The target is a methylated-DNA--[protein]-cysteine S-methyltransferase from Murdochiella, or possibly one domain of it, from a family of enzymes that repair alkylated DNA. The site consists mainly of a helical surface and an adjoining loop, and the binder is a nanobody of 113 residues. All structures and binding effects described here are computed predictions, not measurements.

Target sequence: MKTNQRDSISAYTIIERFYPSPLGLLRMTFDENALLGLSFDEPFPDALPTDNLISSGHSMEEHFSEKCSLSPKSSLYDMVRSQPEPPMFQETKRWLDLYFSGQQPDFIPSFRVTSTPFRHLVYDILLNIPYGQTKTYGDIAHELAKFLHRPTMSAQAVGNAVAHNPILLLIPCHRVVGAKGALTGYAGGLKRKARLLAWERRWKER

Starting nanobody: EVQLVESGGGVVQPGGSLRLSCVASRIDFLIPLMAWYRQTPGNQRDWLATINVLGNTKYADSVKGRFTVSRDNAKNTVYLQMNSLRPEDTALYYCRDQLGGYWGQGTLVTVSS

Backbone model:
Amino acid sequence: MKTNQRDSISAYTIIERFYPSPLGLLRMTFDENALLGLSFDEPFPDALPTDNLISSGHSMEEHFSEKCSLSPKSSLYDMVRSQPEPPMFQETKRWLDLYFSGQQPDFIPSFRVTSTPFRHLVYDILLNIPYGQTKTYGDIAHELAKFLHRPTMSAQAVGNAVAHNPILLLIPCHRVVGAKGALTGYAGGLKRKARLLAWERRWKER
Amino acid sequence: EVQLVESGGGVVQPGGSLRLSCVASRIDFLIPLMAWYRQTPGNQRDWLATINVLGNTKYADSVKGRFTVSRDNAKNTVYLQMNSLRPEDTALYYCRDQLGGYWGQGTLVTVSS
């Protein structure tokens, strides 16, 4: 019987790639076996040329692509550039292409999150929030309390776990809001959170 | 370390059914999010389904209506019920701890007449 092996952690090179999105440049990190991180590379610029997510994506993508050209001074960067694209990059890029085209992709890229069991439970709940819908921190705390057979759970502890999500979009922490829909925080910034929520509601209604 | 062992693979005719199992062992906790994948030779592993600790499920469009994932938390086991099997379902089937990144070794399903 062959023993199971966890997706690589110590034996593999961490690879970094960038994806130009309508909301700014996304930084992707992975190894040969899993997506490890997905985050916005820089603060959301106040002066982007246009707020229209659908019609303006081409010009913003071109702008960020130019900014994110491969650096000629990085030997690791050059070496990664000369390799075939990792399968995880292709899978994640396809997911992002579909997401930003207005679809909930019908597949889930292979990802890995090194975190506590509590945070894994929180992320599982996040992954189950439907496209175009939201939950409050209190809703999530209540669900966890019921599952764990506890009278209550801290909404602040849930908020801490949500804030540490390493894989934005795919683990949809932007779908978690405060009471009455308050946009209380987002690792990509509140402007991006608002746009993501509006984007998903727009396409869900179709 | 988590150990995942798939079983239940075999040879079946088109239109037939199989039920796969994945047992998780060597851990003190339930794995919150379990997934099923399959792989054909020369291709990447394709995601098929997930089931969370509360029993909520998601499916790839290619298997919706034919495959059903379920779990028995007392046994730390997940199942994949595969109905209306087609030759294109021939693959090596894996379960995965989706958040933790652990894979099973796979169980082979062959659909042919």

Residues are numbered sequentially along each chain, not by an antibody scheme. In the starting model, the nanobody's CDR1 and CDR2 loops lie against target helix residues including His120, Leu121, Asp124 and Phe147. CDR3 meets the target's Phe111 and Val113, as well as Arg6 and Asp7 near its amino terminus. Each trial mutates the running best and is compared with it.

Trial 1 changes Asn56 to Tyr in CDR2, and the prediction is that binding is about flat. Asparagine rests against target Asn128, and tyrosine does the same. The larger ring finds no additional partner, which suggests that there is room here but little to gain from filling it. The starting design remains the running best.

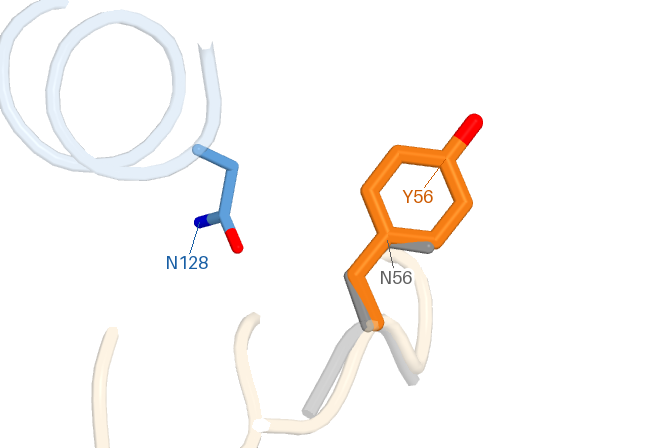
Asn56 to Tyr beside target Asn128, with the old side chain in gray, the new one in orange and the target's residues in blue. Here and below, any dashes link polar atoms that lie close in one sampled model; the discussion ignores those that don't recur across predictions.

Trial 2 changes Gly101 to Arg in CDR3. Given this mutation, predicted binding to the target drops sharply. The glycine backbone forms a hydrogen bond with the backbone of target Asp7, whereas the arginine variant cannot be placed reliably on the target. Glycine fits tight spaces and adopts backbone angles that other residues resist, and either property may matter here. The mutation is discarded.

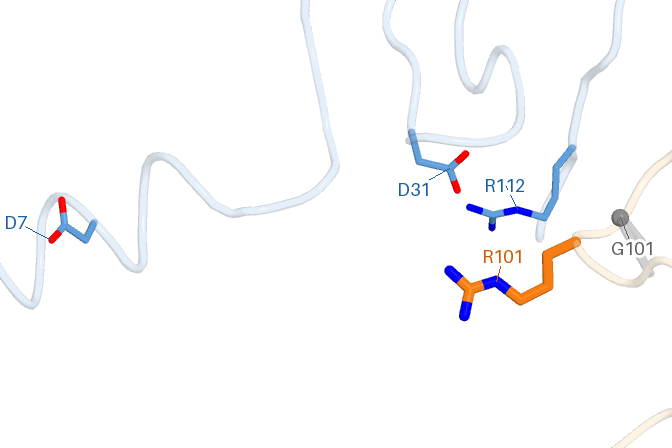
Gly101 to Arg, shown with target Asp7, Asp31 and Arg112.

Trial 3 combines Leu99 to Gln with Gly100 to Asp, both in CDR3. Taken together, they appear in the calculation to disfavor binding strongly. Leu99 lies against target Phe111 and His120 and pairs its backbone with that of Val113, while the Gly100 backbone bonds to target Arg6. The double mutant yields no dependable model of the complex. A polar amide may be a poor substitute for leucine beside aromatic rings, but the two effects cannot be separated, and neither mutation is kept.

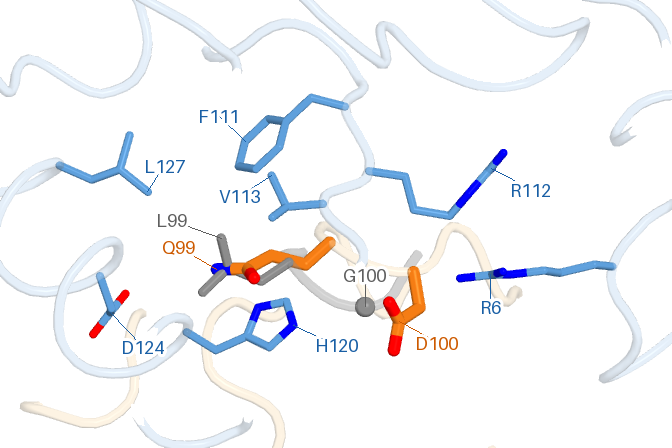
Leu99 to Gln and Gly100 to Asp, with target residues including Arg6, Phe111, Val113 and His120.

Trial 4 changes Leu33 to Val in CDR1. Following this mutation, the nanobody is predicted to bind about as strongly as before. Leucine only grazes target Asp124 and Leu127, while valine sits against Asp124. Elsewhere, binder Gln98 leaves target Phe111, and backbone hydrogen bonds to target Asn4 and Arg6 disappear. Exchanging one aliphatic side chain for another seems to offer little beside a carboxylate, and the running best is unchanged.

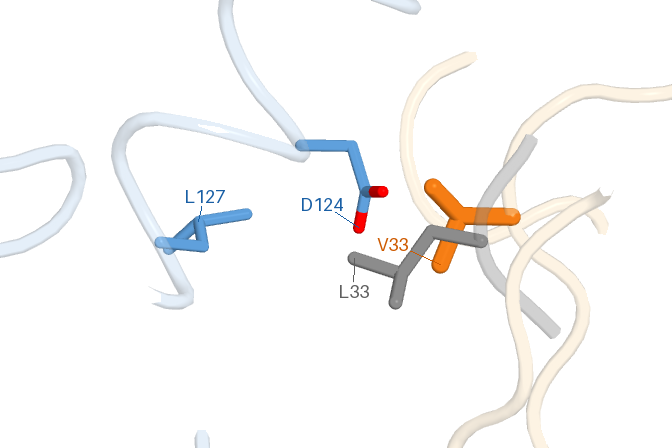
Leu33 to Val near target Asp124 and Leu127.

Trial 5 changes Leu99 to Val, and modelled binding worsens greatly. With leucine, CDR3 contacts target Phe111, His120 and the Val113 backbone; with valine, no trustworthy binding arrangement emerges. Both residues are hydrophobic, so that property alone is evidently insufficient. Valine is shorter and branches nearer the backbone, and it may fail to reach the surface that leucine covers. It is not retained.

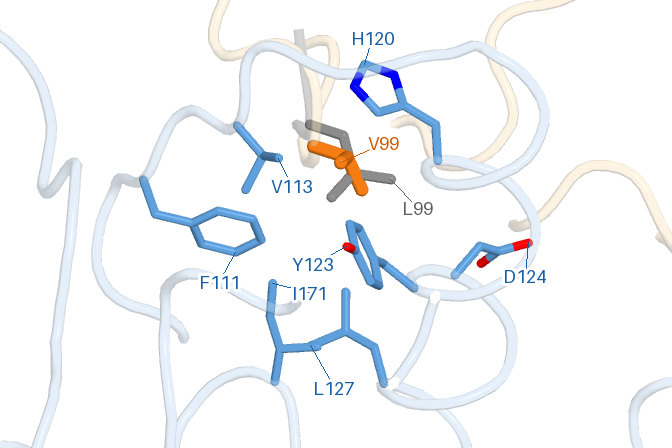
Leu99 to Val among target Phe111, Val113, His120, Tyr123, Asp124, Leu127 and Ile171.

Trial 6 changes Leu99 to Phe. What happens to predicted binding is that it goes up. Phenylalanine preserves the contacts with target Phe111 and His120 and the backbone bond to Val113, and it also packs against Val113, Tyr123, Asp124 and Leu127. Read alongside the valine result, this suggests a recess between the target's loop and helix that a broad aromatic ring fills more completely. The Phe99 design becomes the running best.

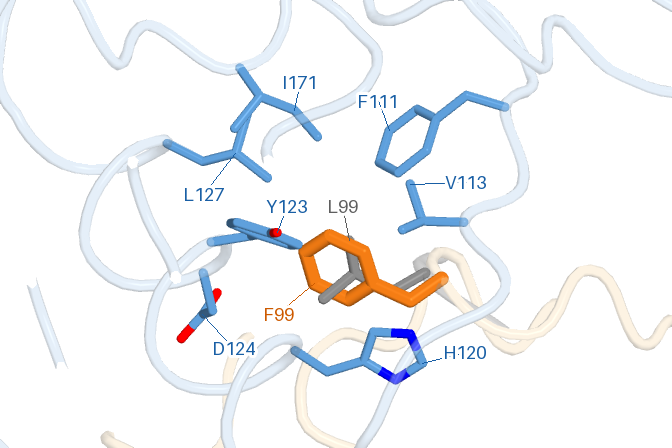
Leu99 to Phe among target Phe111, Val113, His120, Tyr123, Asp124, Leu127 and Ile171.

Trial 7 changes Leu33 to Asn, and the computed verdict is that binding is up. Leucine makes only glancing contact with target Phe111, Asp124 and Leu127, whereas asparagine forms a hydrogen bond to Asp124. Binder Asn52 gives up its own bond to that aspartate, but Pro32 and Val53 gain packing against it, and the Val53 backbone bonds to it. An amide can donate a hydrogen bond to a carboxylate, which the leucine and valine side chains cannot, and this probably underlies the gain. Asn33 is carried forward with Phe99.

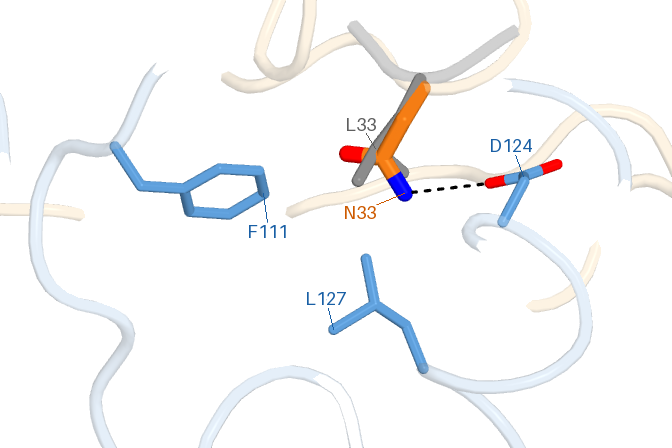
Leu33 to Asn with target Phe111, Asp124 and Leu127.

Trial 8 changes Gly101 to Asp, and with it the nanobody's expected binding falls steeply. In the running best, this glycine just brushes target Gln5, Arg6 and Arg112. Aspartate lies against Arg112 and forms a salt bridge with it, but among other shifts, binder Val53 loses its packing on target Asp124 and Tyr102 its bond to target Arg6. Since side chains of both charges fare badly here, a need for glycine's small size or flexibility is the likelier explanation. Gly101 stays.

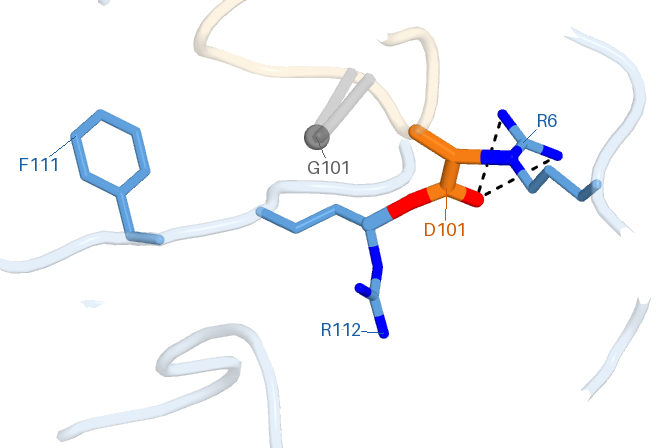
Gly101 to Asp with target Arg6, Phe111 and Arg112.

Trial 9 changes Val53 to Leu in CDR2. On its own, this mutation is predicted to disfavor binding. Valine touches target Leu121, Asp124 and Phe147, and its backbone bonds to Asp124. Leucine keeps the two hydrophobic partners but loses both interactions with the aspartate. Binder Pro32 also loses contact with Asp124, although Asn52 regains its bond. The longer side chain may disturb the close fit around that residue, and valine is retained.

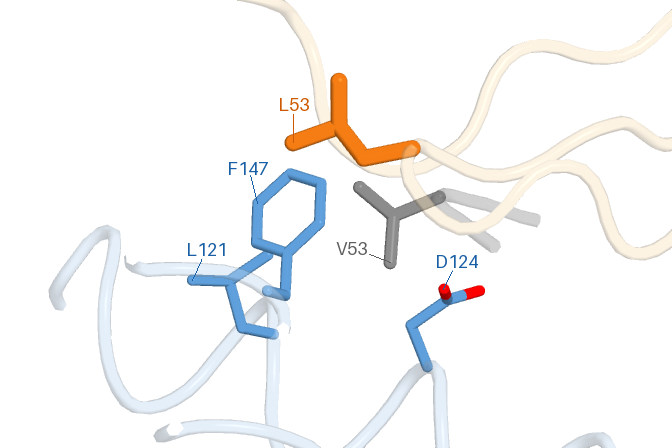
Val53 to Leu beside target Leu121, Asp124 and Phe147.

Trial 10 changes Asn33 to Tyr, after which the nanobody is expected to bind far more weakly. The ring reaches target Phe111 and Leu127, but the hydrogen bond to Asp124 is gone, as is the packing of binder Val53 on that residue. Added hydrophobic contact apparently cannot replace a compact, well-placed donor at this position. The running best keeps Asn33.

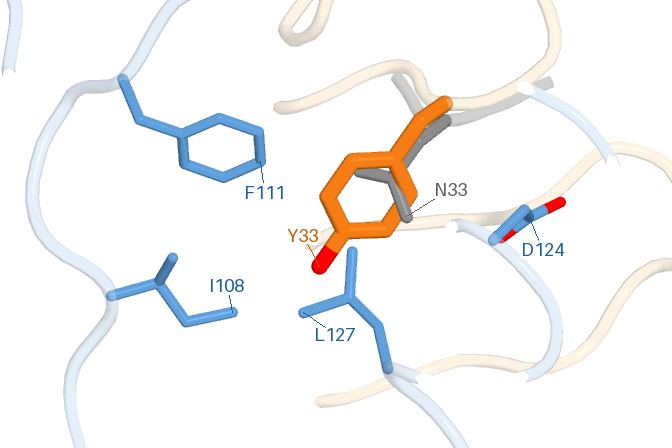
Asn33 to Tyr with target Ile108, Phe111, Asp124 and Leu127.

Trial 11 changes Leu54 to Asp in CDR2, and computed binding roughly holds. Leucine leans on target Phe147, while aspartate gives up that contact and puts a negative charge near target Glu143. Both changes would ordinarily be unfavorable, so the contacts do not explain the result. With no gain, Leu54 stays.

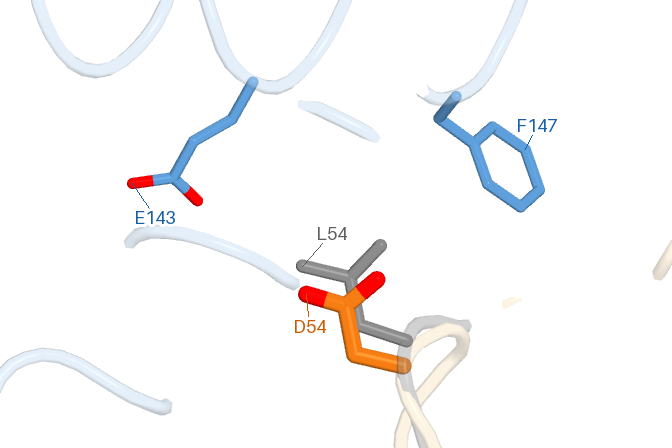
Leu54 to Asp near target Glu143 and Phe147.

Trial 12 changes Pro32 to Asn in CDR1, and the effect is that modelled binding goes down. Proline fits against target His120, Leu121 and Asp124, but asparagine keeps only the first two. Binder Val53 also loses its packing and backbone bond to Asp124. The rigid proline ring may help hold both loops in position against the helix, and it is kept.

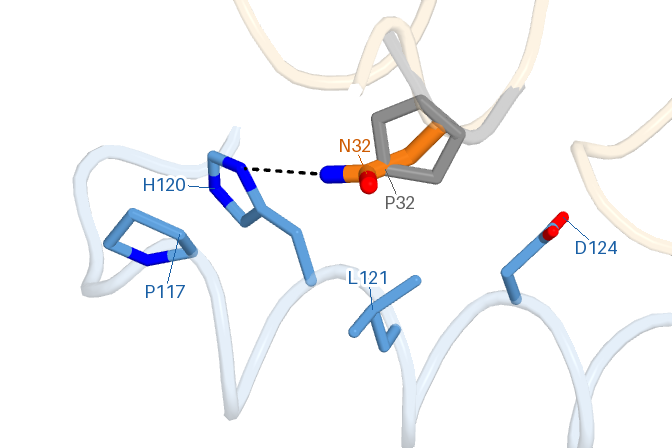
Pro32 to Asn with target Pro117, His120, Leu121 and Asp124.

Trial 13 combines Asn56 to Asp in CDR2 with Gly100 to Arg in CDR3. The prediction for the pair is that binding is up. Asp56 rests on target Asn128 just as asparagine does. Gly100 lies at the fringe of target Arg6 and Arg112, and Arg100 is similarly marginal to Arg112 and His120. Binder Phe29 gains contact with target Pro117, while Tyr102 loses its bond to target Arg6. These small shifts do not clearly account for the improvement, and neither mutation can be credited alone. Both enter the running best.

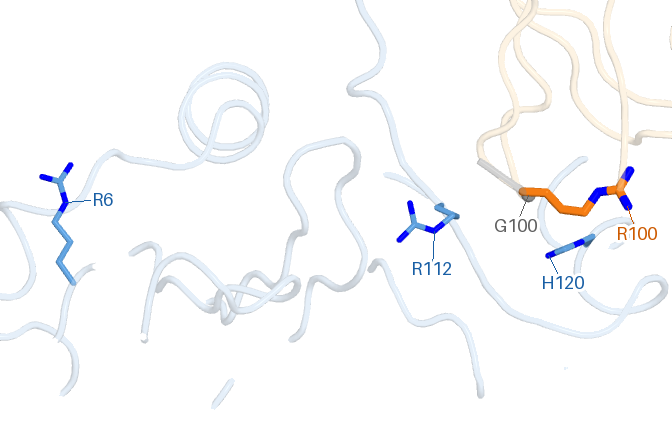
Gly100 to Arg with target Arg6, Arg112 and His120.

Trial 14 changes Phe29 to Leu in CDR1. Given this mutation, predicted binding stays about level. Either side chain lies against target Pro117, although binder Leu54 loses contact with target Glu143 in the variant. The proline seems to accept an aliphatic partner as readily as an aromatic one. The running best retains Phe29.

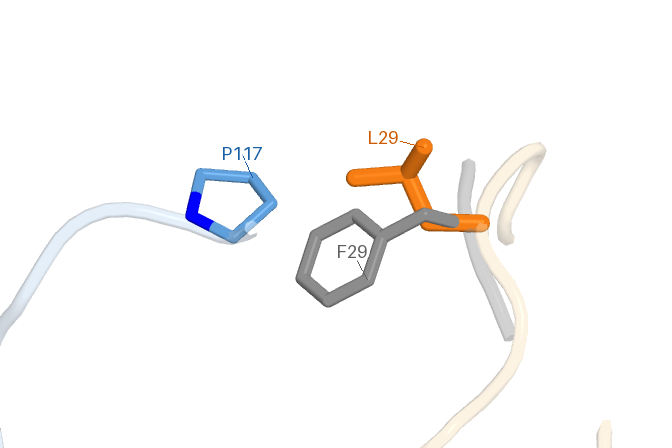
Phe29 to Leu beside target Pro117.

Trial 15 combines Pro32 to Arg with Leu54 to Glu. Together, they are computed to disfavor binding heavily. In the running best, Pro32 contacts target His120, Leu121 and Asp124, and Leu54 contacts target Ile125, Glu143 and Phe147. The variant has no reliable placement. The earlier loss on replacing Pro32 and the tolerance of aspartate at position 54 make arginine the likelier cause, though this trial cannot establish that. Both mutations are discarded.

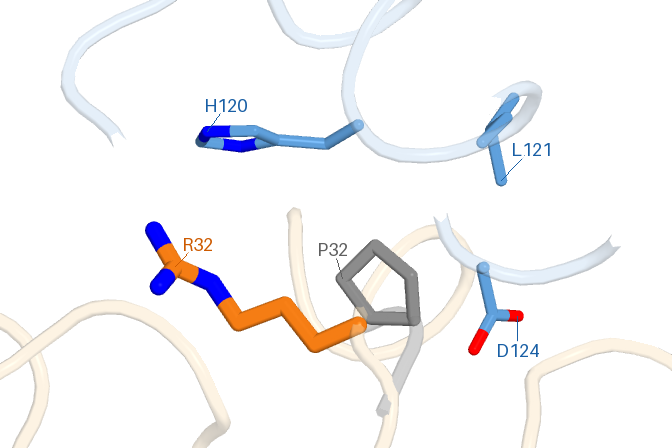
Pro32 to Arg, with the variant laid onto the earlier design's pose, beside target His120, Leu121 and Asp124.

The best design overall carries Leu33 to Asn, Asn56 to Asp, Leu99 to Phe and Gly100 to Arg. Its predicted binding is far better than that of the starting nanobody, and its interface is modelled with confidence.

Final nanobody: EVQLVESGGGVVQPGGSLRLSCVASRIDFLIPNMAWYRQTPGNQRDWLATINVLGDTKYADSVKGRFTVSRDNAKNTVYLQMNSLRPEDTALYYCRDQFRGYWGQGTLVTVSS

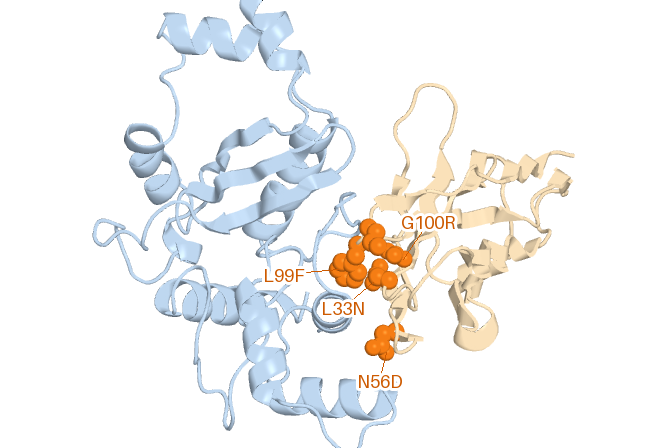
The whole final complex, with the target in pale blue, the binder in pale orange and the side chains that differ from the start as orange spheres.

Against this target, the predictions favor a binder built around two neighboring features. One is a large hydrophobic side chain at binder position 99, with phenylalanine the best of those tried, lying among target Phe111, His120, Tyr123 and Leu127 while its backbone pairs with Val113. The other is a close fit around target Asp124, supplied by a compact hydrogen bond donor at binder position 33, proline at 32 and valine at 53. Binder Trp47, Lys58 and Arg96 add supporting contacts that these trials do not test, whereas the initial contacts with the target's amino terminus do not persist.

The predictions also favor Asp56 and Arg100 as a pair, and they tolerate some variation at binder positions 29, 54 and 56. They argue against shortening residue 99, lengthening residue 53, placing a bulky ring at 33, replacing Pro32, or exchanging Gly101 for a charged residue, even one that gains a salt bridge.